# Antibody Fv variants against an archaeal peptidyl-tRNA hydrolase

Target, peptidyl-tRNA hydrolase from Archaea: MKQAIVARTDIGMGQGKLAAQVAHASLSAYEKADSQLRRQWKDGGQKKVVLKGESERQLHELAEIADSDGIPNALVRDAGHTQLEPGTVTALAVGPAADDRVDRVTGDLSLF

Starting Fv, numbered sequentially along the heavy (H:) and light (L:) chains: VH: QVQLVQSGAEVKKPGASVKVSCKAFGYTDTNHLMHWVRQAPGQGLEWVGWINPEDGETNYAQKFQGRVTMTRDTSISTAYMELSRLRSDDTAVYYCARRTDDTLAFAIWGQGTMVTVSS VL: DIQMTQSPSSVSASVGDRVTIACRASESIRKSLNWYQQRPGKAPQLLIYAASKLHSGVPSRFSGSGSGTDFTLTINSLQPEDFATYYCQQSYDPPLTFGGGTKLEIK

Predicted complex (target, then binder):
Amino acid sequence: MKQAIVARTDIGMGQGKLAAQVAHASLSAYEKADSQLRRQWKDGGQKKVVLKGESERQLHELAEIADSDGIPNALVRDAGHTQLEPGTVTALAVGPAADDRVDRVTGDLSLF
Amino acid sequence: QVQLVQSGAEVKKPGASVKVSCKAFGYTDTNHLMHWVRQAPGQGLEWVGWINPEDGETNYAQKFQGRVTMTRDTSISTAYMELSRLRSDDTAVYYCARRTDDTLAFAIWGQGTMVTVSS
Amino acid sequence: DIQMTQSPSSVSASVGDRVTIACRASESIRKSLNWYQQRPGKAPQLLIYAASKLHSGVPSRFSGSGSGTDFTLTINSLQPEDFATYYCQQSYDPPLTFGGGTKLEIK
């Protein structure tokens, strides 16, 4: 069981903002997982890897692959002044899911 | 508040190189990228690429691959863009620009450096 | 590469008029579209980010709308300081690309 978090390096977020976006992505994707996946991942130590993202397009394409494979995932946007008009996509979390399923989506990406 | 100050205007002959500097003031080091954008006289804006001042990683537009080199000196908060094998159509104002965390858009620009390439 | 097409290339208008400027992307960029104002001899200044969000300090007479491929900048009740060139810019995928610009001139 693991979760892969793809954080954009092409926008150059400050370290504090990057950390907050990664944390938000992790939680949001966890909330999309069913109760069995949630329990297994939590009991296994919540293994996470953070990977480099190259563009907003890449994150959307990876999310579509994850969706088509039935893998819980979440795109995180920079919060604007209103929740009705979400901002720029900054991170994507894929999983929690079995390692091989997560790797089919994100396995070609470099570690952050 | 961050301010970007660029080096002065340059006049070069075809085949030469030019190195433009961009110094950041009023902000401690962050993981913010330095972008370079140029504008030929009477023309629109063209993205050249970026450098990450933390680790020196770069990304260049394909048009400039092999002719552009971006570097930095973190001890003086300065980024550099060098363009080699200059042609007359490289005549432009060269801007440095940074995104801000609240917009993730180019909210901070240098004043521009005019580079003129003429024989 | 994502091409950005602005229209019109220039527009003449009077103080107090309402002006709209269009920007079209060659493929969907979702809401990853920024607008800049450039006065003669000056660097560009950010007006709008994420298609519709107003940058701090920009007057409320400026607004942006759209998503996907079609975007609009609207200026209500033009002021003398609004006569400038306007650029859209996509931040969806590198290379980052700008529209060709729209020059707004006083009638």
């Amino acid at each position: 069981m693991k979760q892969a978090i793809v954080a954009r390096t092409d926008i150059g977020m400050g370290q504090g903002k990057l950390a907050a976006q990664v944390a938000h992505a992790s939680l949001s994707a966890y909330e999309k997982a069913d109760s069995q996946l949630r329990r297994q991942w939590k009991d296994g130590g919540q293994k996470k890897v953070v990977l480099k993202g190259e563009s907003e397009r890449q994150l959307h394409e990876l999310a579509e692959i994850a969706d088509s494979d039935g893998i819980p995932n979440a795109l995180v946007r920079d919060a604007g002044h209103t929740q009705l008009e979400p901002g720029t996509v900054t991170a994507l979390a894929v999983g929690p899911a079995a390692d091989d399923r997560v790797d089919r989506v994100t396995g070609d990406l470099s570690l952050f | 508040q961050v301010q970007l100050v660029q080096s002065g205007a340059e006049v070069k002959k075809p085949g030469a190189s030019v190195k433009v500097s961009c110094k950041a003031f009023g902000y401690t080091d962050t993981n913010h990228l330095m972008h370079w954008v140029r504008q030929a006289p009477g023309q629109g804006l063209e993205w050249v690429g970026w450098i990450n001042p933390e680790d020196g990683e770069t990304n260049y537009a394909q048009k400039f691959q092999g002719r552009v080199t971006m570097t930095r000196d973190t001890s003086i908060s300065t980024a550099y863009m060098e363009l080699s094998r200059l042609r007359s159509d490289d005549t432009a104002v060269y801007y440095c620009a940074r995104r801000t965390d609240d917009t993730l858009a180019f909210a901070i620009w240098g004043q521009g450096t005019m580079v003129t390439v003429s024989s | 590469d994502i091409q950005m097409t602005q229209s019109p290339s220039s527009v003449s208008a009077s103080v107090g008029d309402r002006v709209t400027i269009a920007c079209r992307a060659s493929e969907s960029i979702r809401k990853s579209l920024n607008w800049y104002q450039q006065r003669p001899g000056k660097a560009p200044q950010l007006l709008i980010y994420a298609a519709s969000k107003l940058h701090s300090g920009v007057p409320s007479r400026f607004s942006g709308s759209g998503s996907g491929t079609d975007f609009t900048l609207t200026i209500n009740s033009l002021q003398p300081e609004d006569f400038a060139t306007y650029y859209c810019q996509q931040s969806y995928d590198p290379p980052l690309t700008f529209g060709g610009g729209t020059k707004l001139e006083i009638k």

None of these binders has been made or assayed, so every structure and outcome is a prediction.

## The light chain at target residues 54–64, and H:Arg99

Design 1. Is L:S32Y/L:Y92Q likely to hurt the interaction with the target?

Result: Yes, predicted binding falls sharply, and the starting Fv remains the reference, the best design so far. In it, L:Ser32 hydrogen-bonds to target Glu56, while L:Tyr92 lies against Glu56 and Arg57 and bonds to both, backbone to backbone. The variant cannot be placed reliably. Crowding at L:32 and loss of the ring at L:92 are both plausible causes.

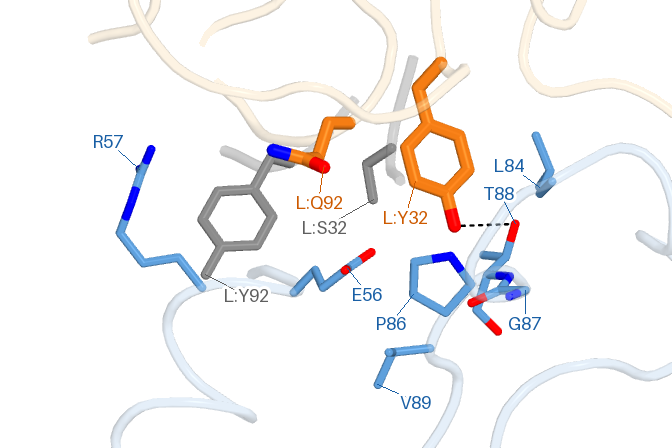
L:Y92Q/L:S32Y near target Glu56, Arg57 and Thr88, with old side chains in gray, new ones in orange and target residues in blue. These views use one predicted model apiece and draw its polar contacts as dashes; only those that persist from model to model count as bonds in the text.

Design 2. Would H:R99Y/L:P94W compromise the binder's hold?

Result: Yes, the computed hold is far weaker. In the reference, H:Arg99 sits near the like charge of target Arg8, and L:Pro94 grazes Glu54 and Ser55. Removing a repulsion could help, but two large aromatic rings may not fit. With no dependable pose, the cause stays uncertain.

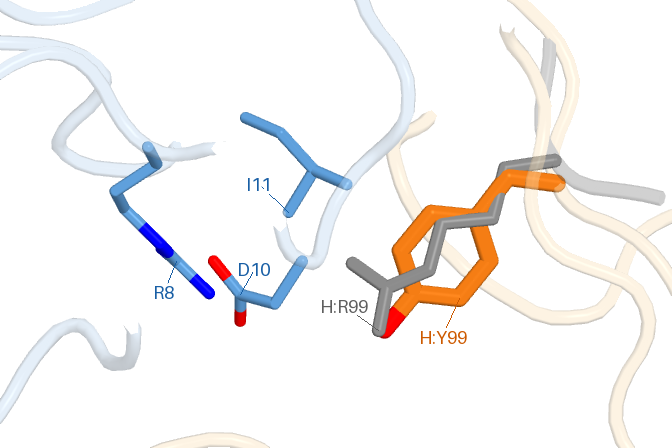
H:R99Y beside target Arg8, Asp10 and Ile11.

Design 3. Does L:S32H/L:D93S damage the interface?

Result: No, binding is expected to hold about level, and the reference stays. L:His32 keeps the hydrogen bond to target Glu56 and adds packing there. L:Ser93 still rests against target Arg57 but lacks the aspartate's salt bridge to it and hydrogen bond to Ser55. Either those bonds are dispensable or the histidine offsets their loss.

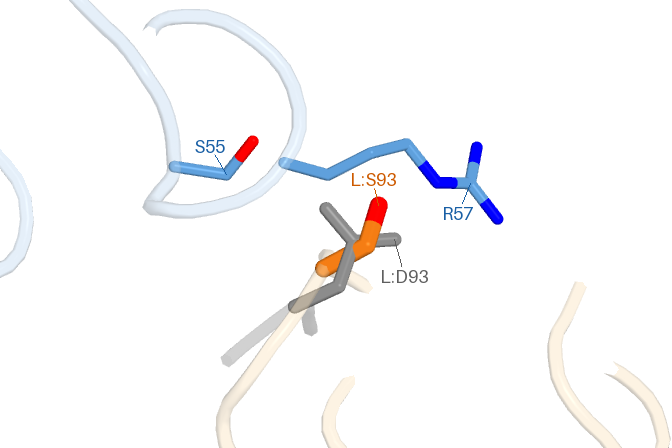
L:D93S beside target Ser55 and Arg57.

Design 4. Would L:D93Y tighten or loosen the grip on the target?

Result: It is predicted to loosen it greatly. L:Asp93 fits against target Ser55 and Arg57, whereas tyrosine leaves no trustworthy pose. Since serine is tolerated in design 3, the ring's bulk seems a likelier problem than the missing charge.

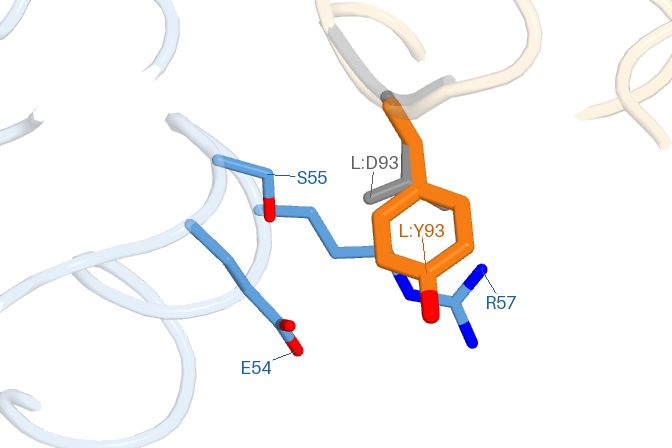
L:D93Y with target Glu54, Ser55 and Arg57.

Design 5. Is L:E27Q harmful or helpful to the complex?

Result: Neither; it is modelled as roughly neutral and is not kept. Glutamine gives up the salt bridge from L:Glu27 to target Arg57, while elsewhere L:Lys53 gains a hydrogen bond to the backbone of target Pro86. The bridge may matter little because L:Asp93 also pairs with Arg57.

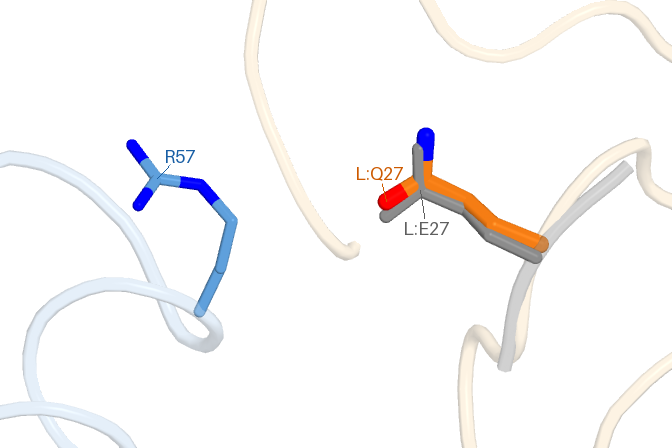
L:E27Q next to target Arg57.

Design 6. Is the L:R30Q variant a stronger or weaker binder than the reference?

Result: Neither; predicted binding is about on par, so the reference stands. L:Arg30 packs against and hydrogen-bonds to target His60, and forms a salt bridge with Glu64. Glutamine retains only the packing, which suggests that the two polar links add little.

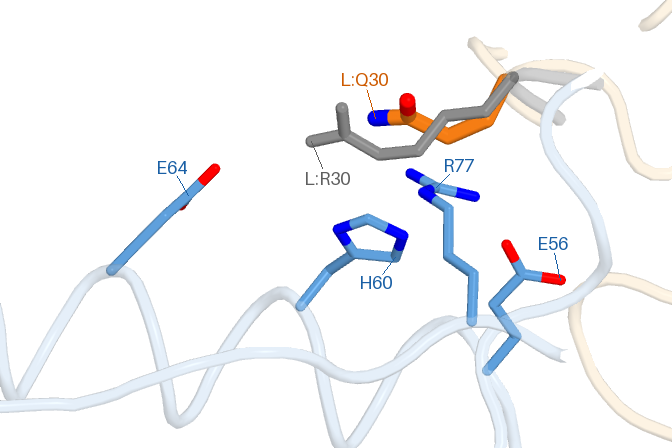
L:R30Q among target Glu56, His60, Glu64 and Arg77.

## The heavy-chain loops and L:Arg30

Design 7. Is H:D102M likely to hurt the interaction?

Result: No, it is predicted to help greatly, and this design becomes the reference. H:Asp102 has no stable target contact, while methionine brushes target Asp78 and Thr88. Elsewhere, H:Trp50 gains packing against target Thr9. These modest contacts hardly explain so large a gain. Removing a negative charge near Asp78, one that is costly to bury, may contribute.

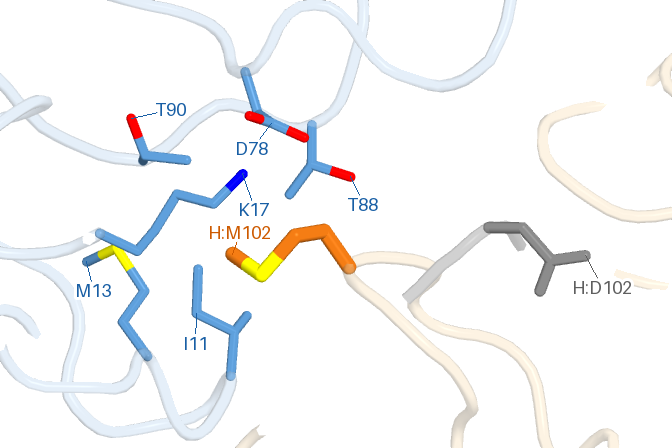
H:D102M near target Asp78 and Thr88, with the earlier binder laid onto the variant's pose.

Design 8. Would H:E54S/L:R30E compromise the hold on the target?

Result: Yes, the modelled hold weakens severely. Neither residue at H:54 makes a lasting contact. L:Glu30 still hydrogen-bonds to target His60 and pairs with Arg77 instead of Glu64, but it loses the His60 packing and brings negative charge close to Glu56. H:Trp50 also leaves target Thr9. As glutamine is tolerated at L:30, repulsion is a reasonable suspect, though the heavy-chain mutation may share the blame.

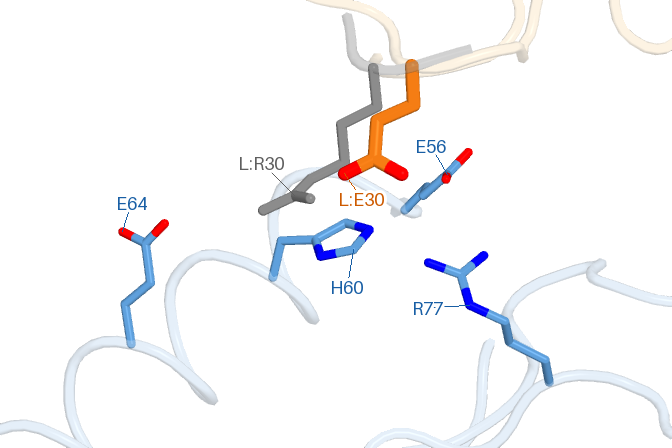
L:R30E among target Glu56, His60, Glu64 and Arg77.

## CDR-L3 and the loop around target Asp10

Design 9. Does L:P94T/L:L96R damage the interface?

Result: No, predicted binding benefits, and both mutations join H:D102M in the reference. Where proline only skimmed the surface, L:Thr94 hydrogen-bonds to the backbone of target Glu54. L:Arg96 replaces a leucine with no regular partner, forming a salt bridge with target Asp10 and a hydrogen bond to its backbone, despite nearby Arg8.

The pose also shifts. H:Arg99 bonds to the backbone of target Gln83, H:Asp101 engages Gln83 and Leu84, and L:Arg30 loses its bridge to Glu64. The added polar contacts probably help, but neither mutation can be credited alone.

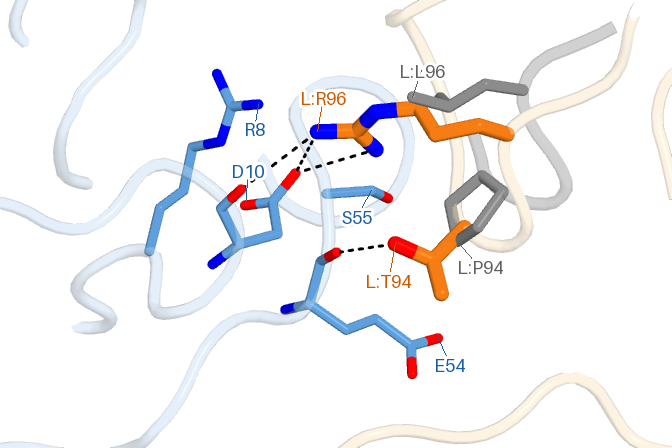
L:P94T/L:L96R with target Arg8, Asp10, Glu54 and Ser55.

Design 10. Would L:T94Y tighten or loosen the grip?

Result: It is expected to loosen it. Tyrosine trades threonine's bond to the target Glu54 backbone for a hydrogen bond to Asp10 and packing against Asp10 and Ser55. Meanwhile, H:Leu33 loses its packing with target Ile11 and Gly12, and H:Trp50 with Thr9. The ring may gain its own contacts by displacing the heavy chain, consistent with the poor showing of the tryptophan-containing design 2.

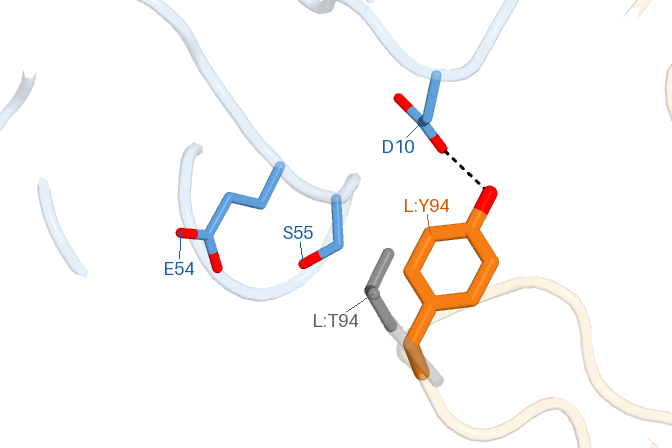
L:T94Y beside target Asp10, Glu54 and Ser55.

## H:Asp101 and the light chain along the target helix

Design 11. Is H:D101L/L:R30Y harmful or helpful to the complex?

Result: Very harmful, by prediction. H:Leu101 still lies against target Gln83 but lacks aspartate's backbone-to-backbone bond with Leu84. L:Tyr30 only glances off target His60, where arginine both packed and bonded. L:Arg96 also loses both bonds to target Asp10, so the damage appears to spread beyond the mutated sites.

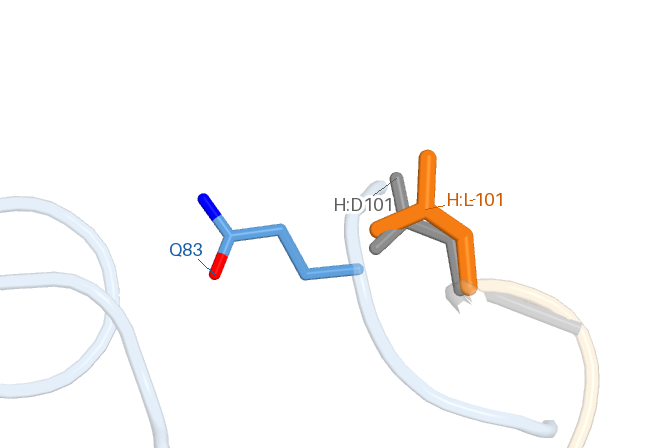
H:D101L next to target Gln83.

Design 12. Is the L:S32G/L:D93T variant a stronger or weaker binder than the reference?

Result: Weaker, as computed. Glycine has no hydroxyl to bond with target Glu56. L:Thr93 keeps the hydrogen bond to target Ser55 and the packing against Arg57, but cannot form the salt bridge. Elsewhere, L:Glu27 stops packing against Arg57, and L:Arg96 loses its bond to the Asp10 backbone. Unlike in design 3, L:32 offers nothing that might compensate.

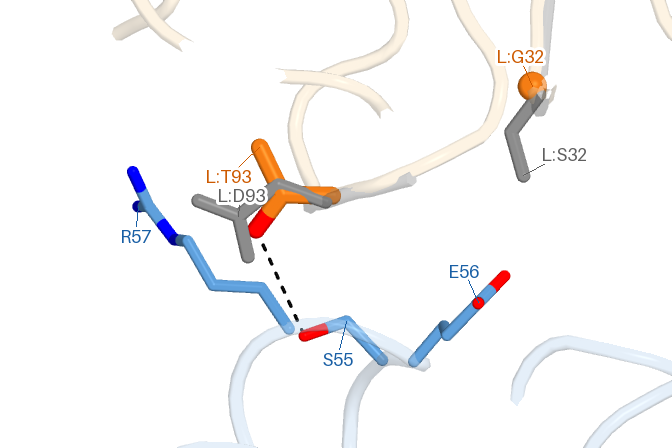
L:D93T/L:S32G with target Ser55, Glu56 and Arg57.

Design 13. Is H:D101F/L:D93Y likely to hurt the interaction?

Result: Yes, a large loss is predicted. Rings replace the aspartates facing target Gln83 and Leu84 on one side and Ser55 and Arg57 on the other, and no convincing pose emerges. L:D93Y is already very damaging alone in design 4, so this says little about phenylalanine at H:101.

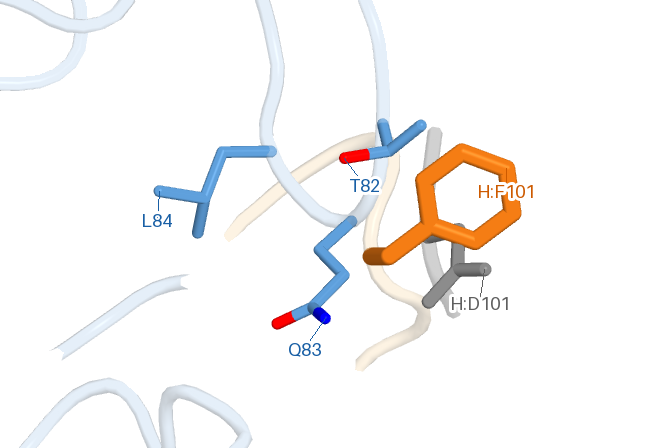
H:D101F near target Thr82, Gln83 and Leu84, with the variant laid onto the earlier design's pose.

Design 14. Would L:Y92F/L:D93T compromise the binder's hold?

Result: Yes, the hold is expected to weaken. L:Phe92 preserves the ring's packing against target Glu56, Arg57 and His60, but loses the backbone bond to Glu56. L:Thr93 again lacks the salt bridge to Arg57, and L:Glu27 again loses its packing there. Threonine is common to this design and design 12, though it is never tried alone.

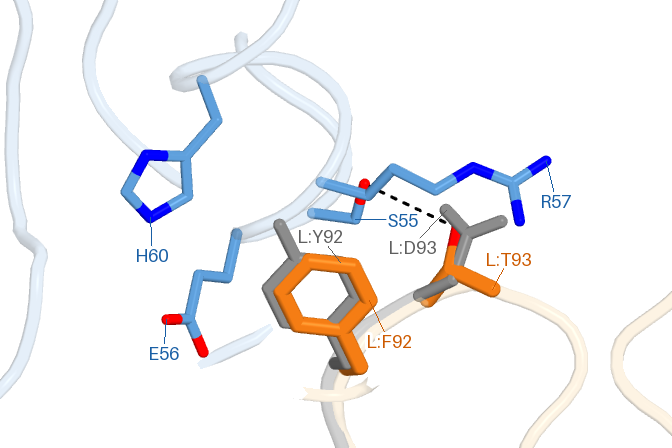
L:Y92F/L:D93T with target Ser55, Glu56, Arg57 and His60.

## CDR-H2 and the light chain around L:Tyr92

Design 15. Does H:E57D/L:S91H damage the interface?

Result: No, computed binding improves, and the reference takes on both mutations. H:Asp57 keeps the salt bridge to target Lys52 with a shorter side chain. L:His91 lightly touches target Arg8, as serine did, and now Glu85 too, while L:Arg96 gains packing against Asp10. A snugger fit is possible, but these small changes do not clearly explain the gain.

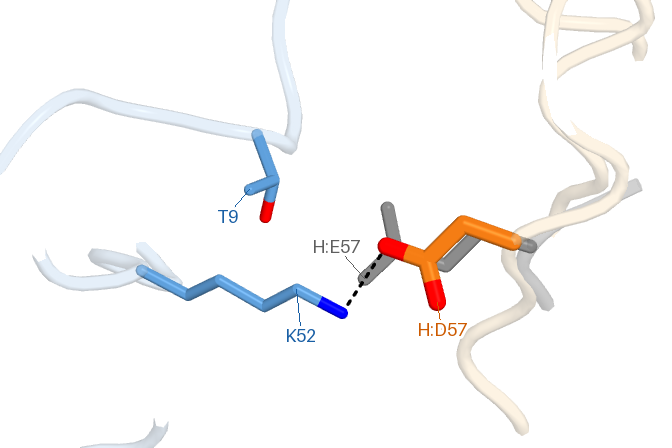
H:E57D beside target Thr9 and Lys52.

Design 16. Would L:R30Y/L:Y92A tighten or loosen the grip?

Result: The modelled grip loosens. L:Ala92 keeps both backbone bonds but gives up the ring's packing against target Glu56, Arg57 and His60. L:Tyr30 leans on Glu56 and His60 without arginine's hydrogen bond, and L:Arg96 loses its packing with Asp10. A ring at L:30 apparently cannot stand in for one at L:92.

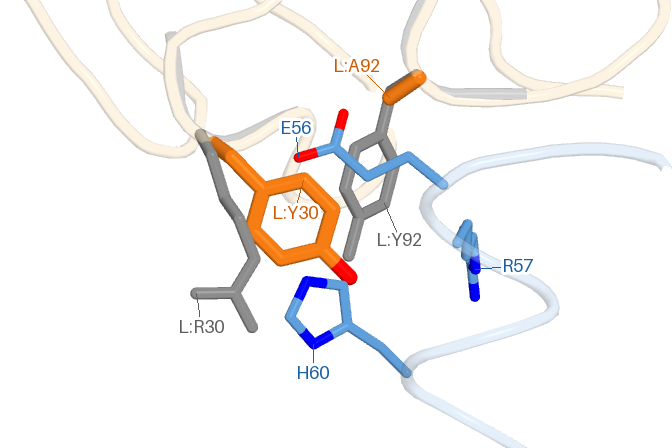
L:Y92A/L:R30Y with target Glu56, Arg57 and His60.

## The whole interface

Design 15 is the best overall, with far better predicted binding than the start. It carries H:E57D/H:D102M/L:S91H/L:P94T/L:L96R.

Its sequence: VH: QVQLVQSGAEVKKPGASVKVSCKAFGYTDTNHLMHWVRQAPGQGLEWVGWINPEDGDTNYAQKFQGRVTMTRDTSISTAYMELSRLRSDDTAVYYCARRTDMTLAFAIWGQGTMVTVSS VL: DIQMTQSPSSVSASVGDRVTIACRASESIRKSLNWYQQRPGKAPQLLIYAASKLHSGVPSRFSGSGSGTDFTLTINSLQPEDFATYYCQQHYDTPRTFGGGTKLEIK

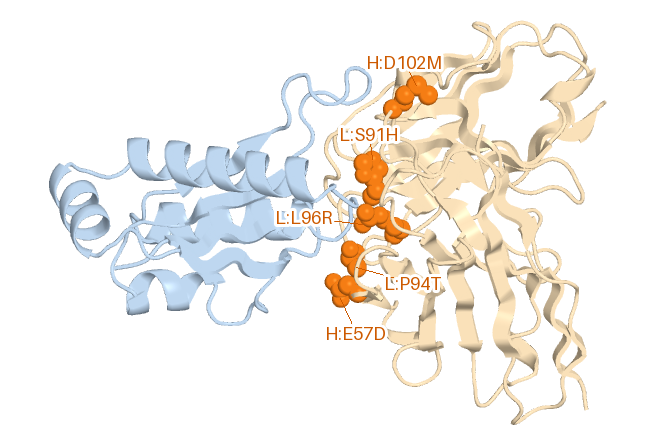
The final complex, with the target in pale blue, the binder in pale orange and side chains that differ from the start as orange spheres.

Along target residues 55–60, the predictions favor tyrosine at L:92 for packing and backbone bonds, aspartate at L:93 for Ser55 and Arg57, and a hydrogen-bonding side chain at L:32 for Glu56. The charges at L:27 and L:30 each appear dispensable.

Around target residues 9–12, they favor keeping the hydrophobic packing of H:Leu33 and H:Trp50, with L:Arg96 reaching Asp10 and a small, polar L:Thr94 reaching the Glu54 backbone. Methionine in place of aspartate at H:102 gives the clearest single gain. A short acid at H:57, facing target Lys52, is favored together with histidine at L:91.

The predictions argue against bulky rings at L:93 and L:94. Less certainly, since the evidence comes from paired mutations, they also disfavor glutamate or tyrosine at L:30, hydrophobic replacements for H:Asp101, and removing the ring at L:92.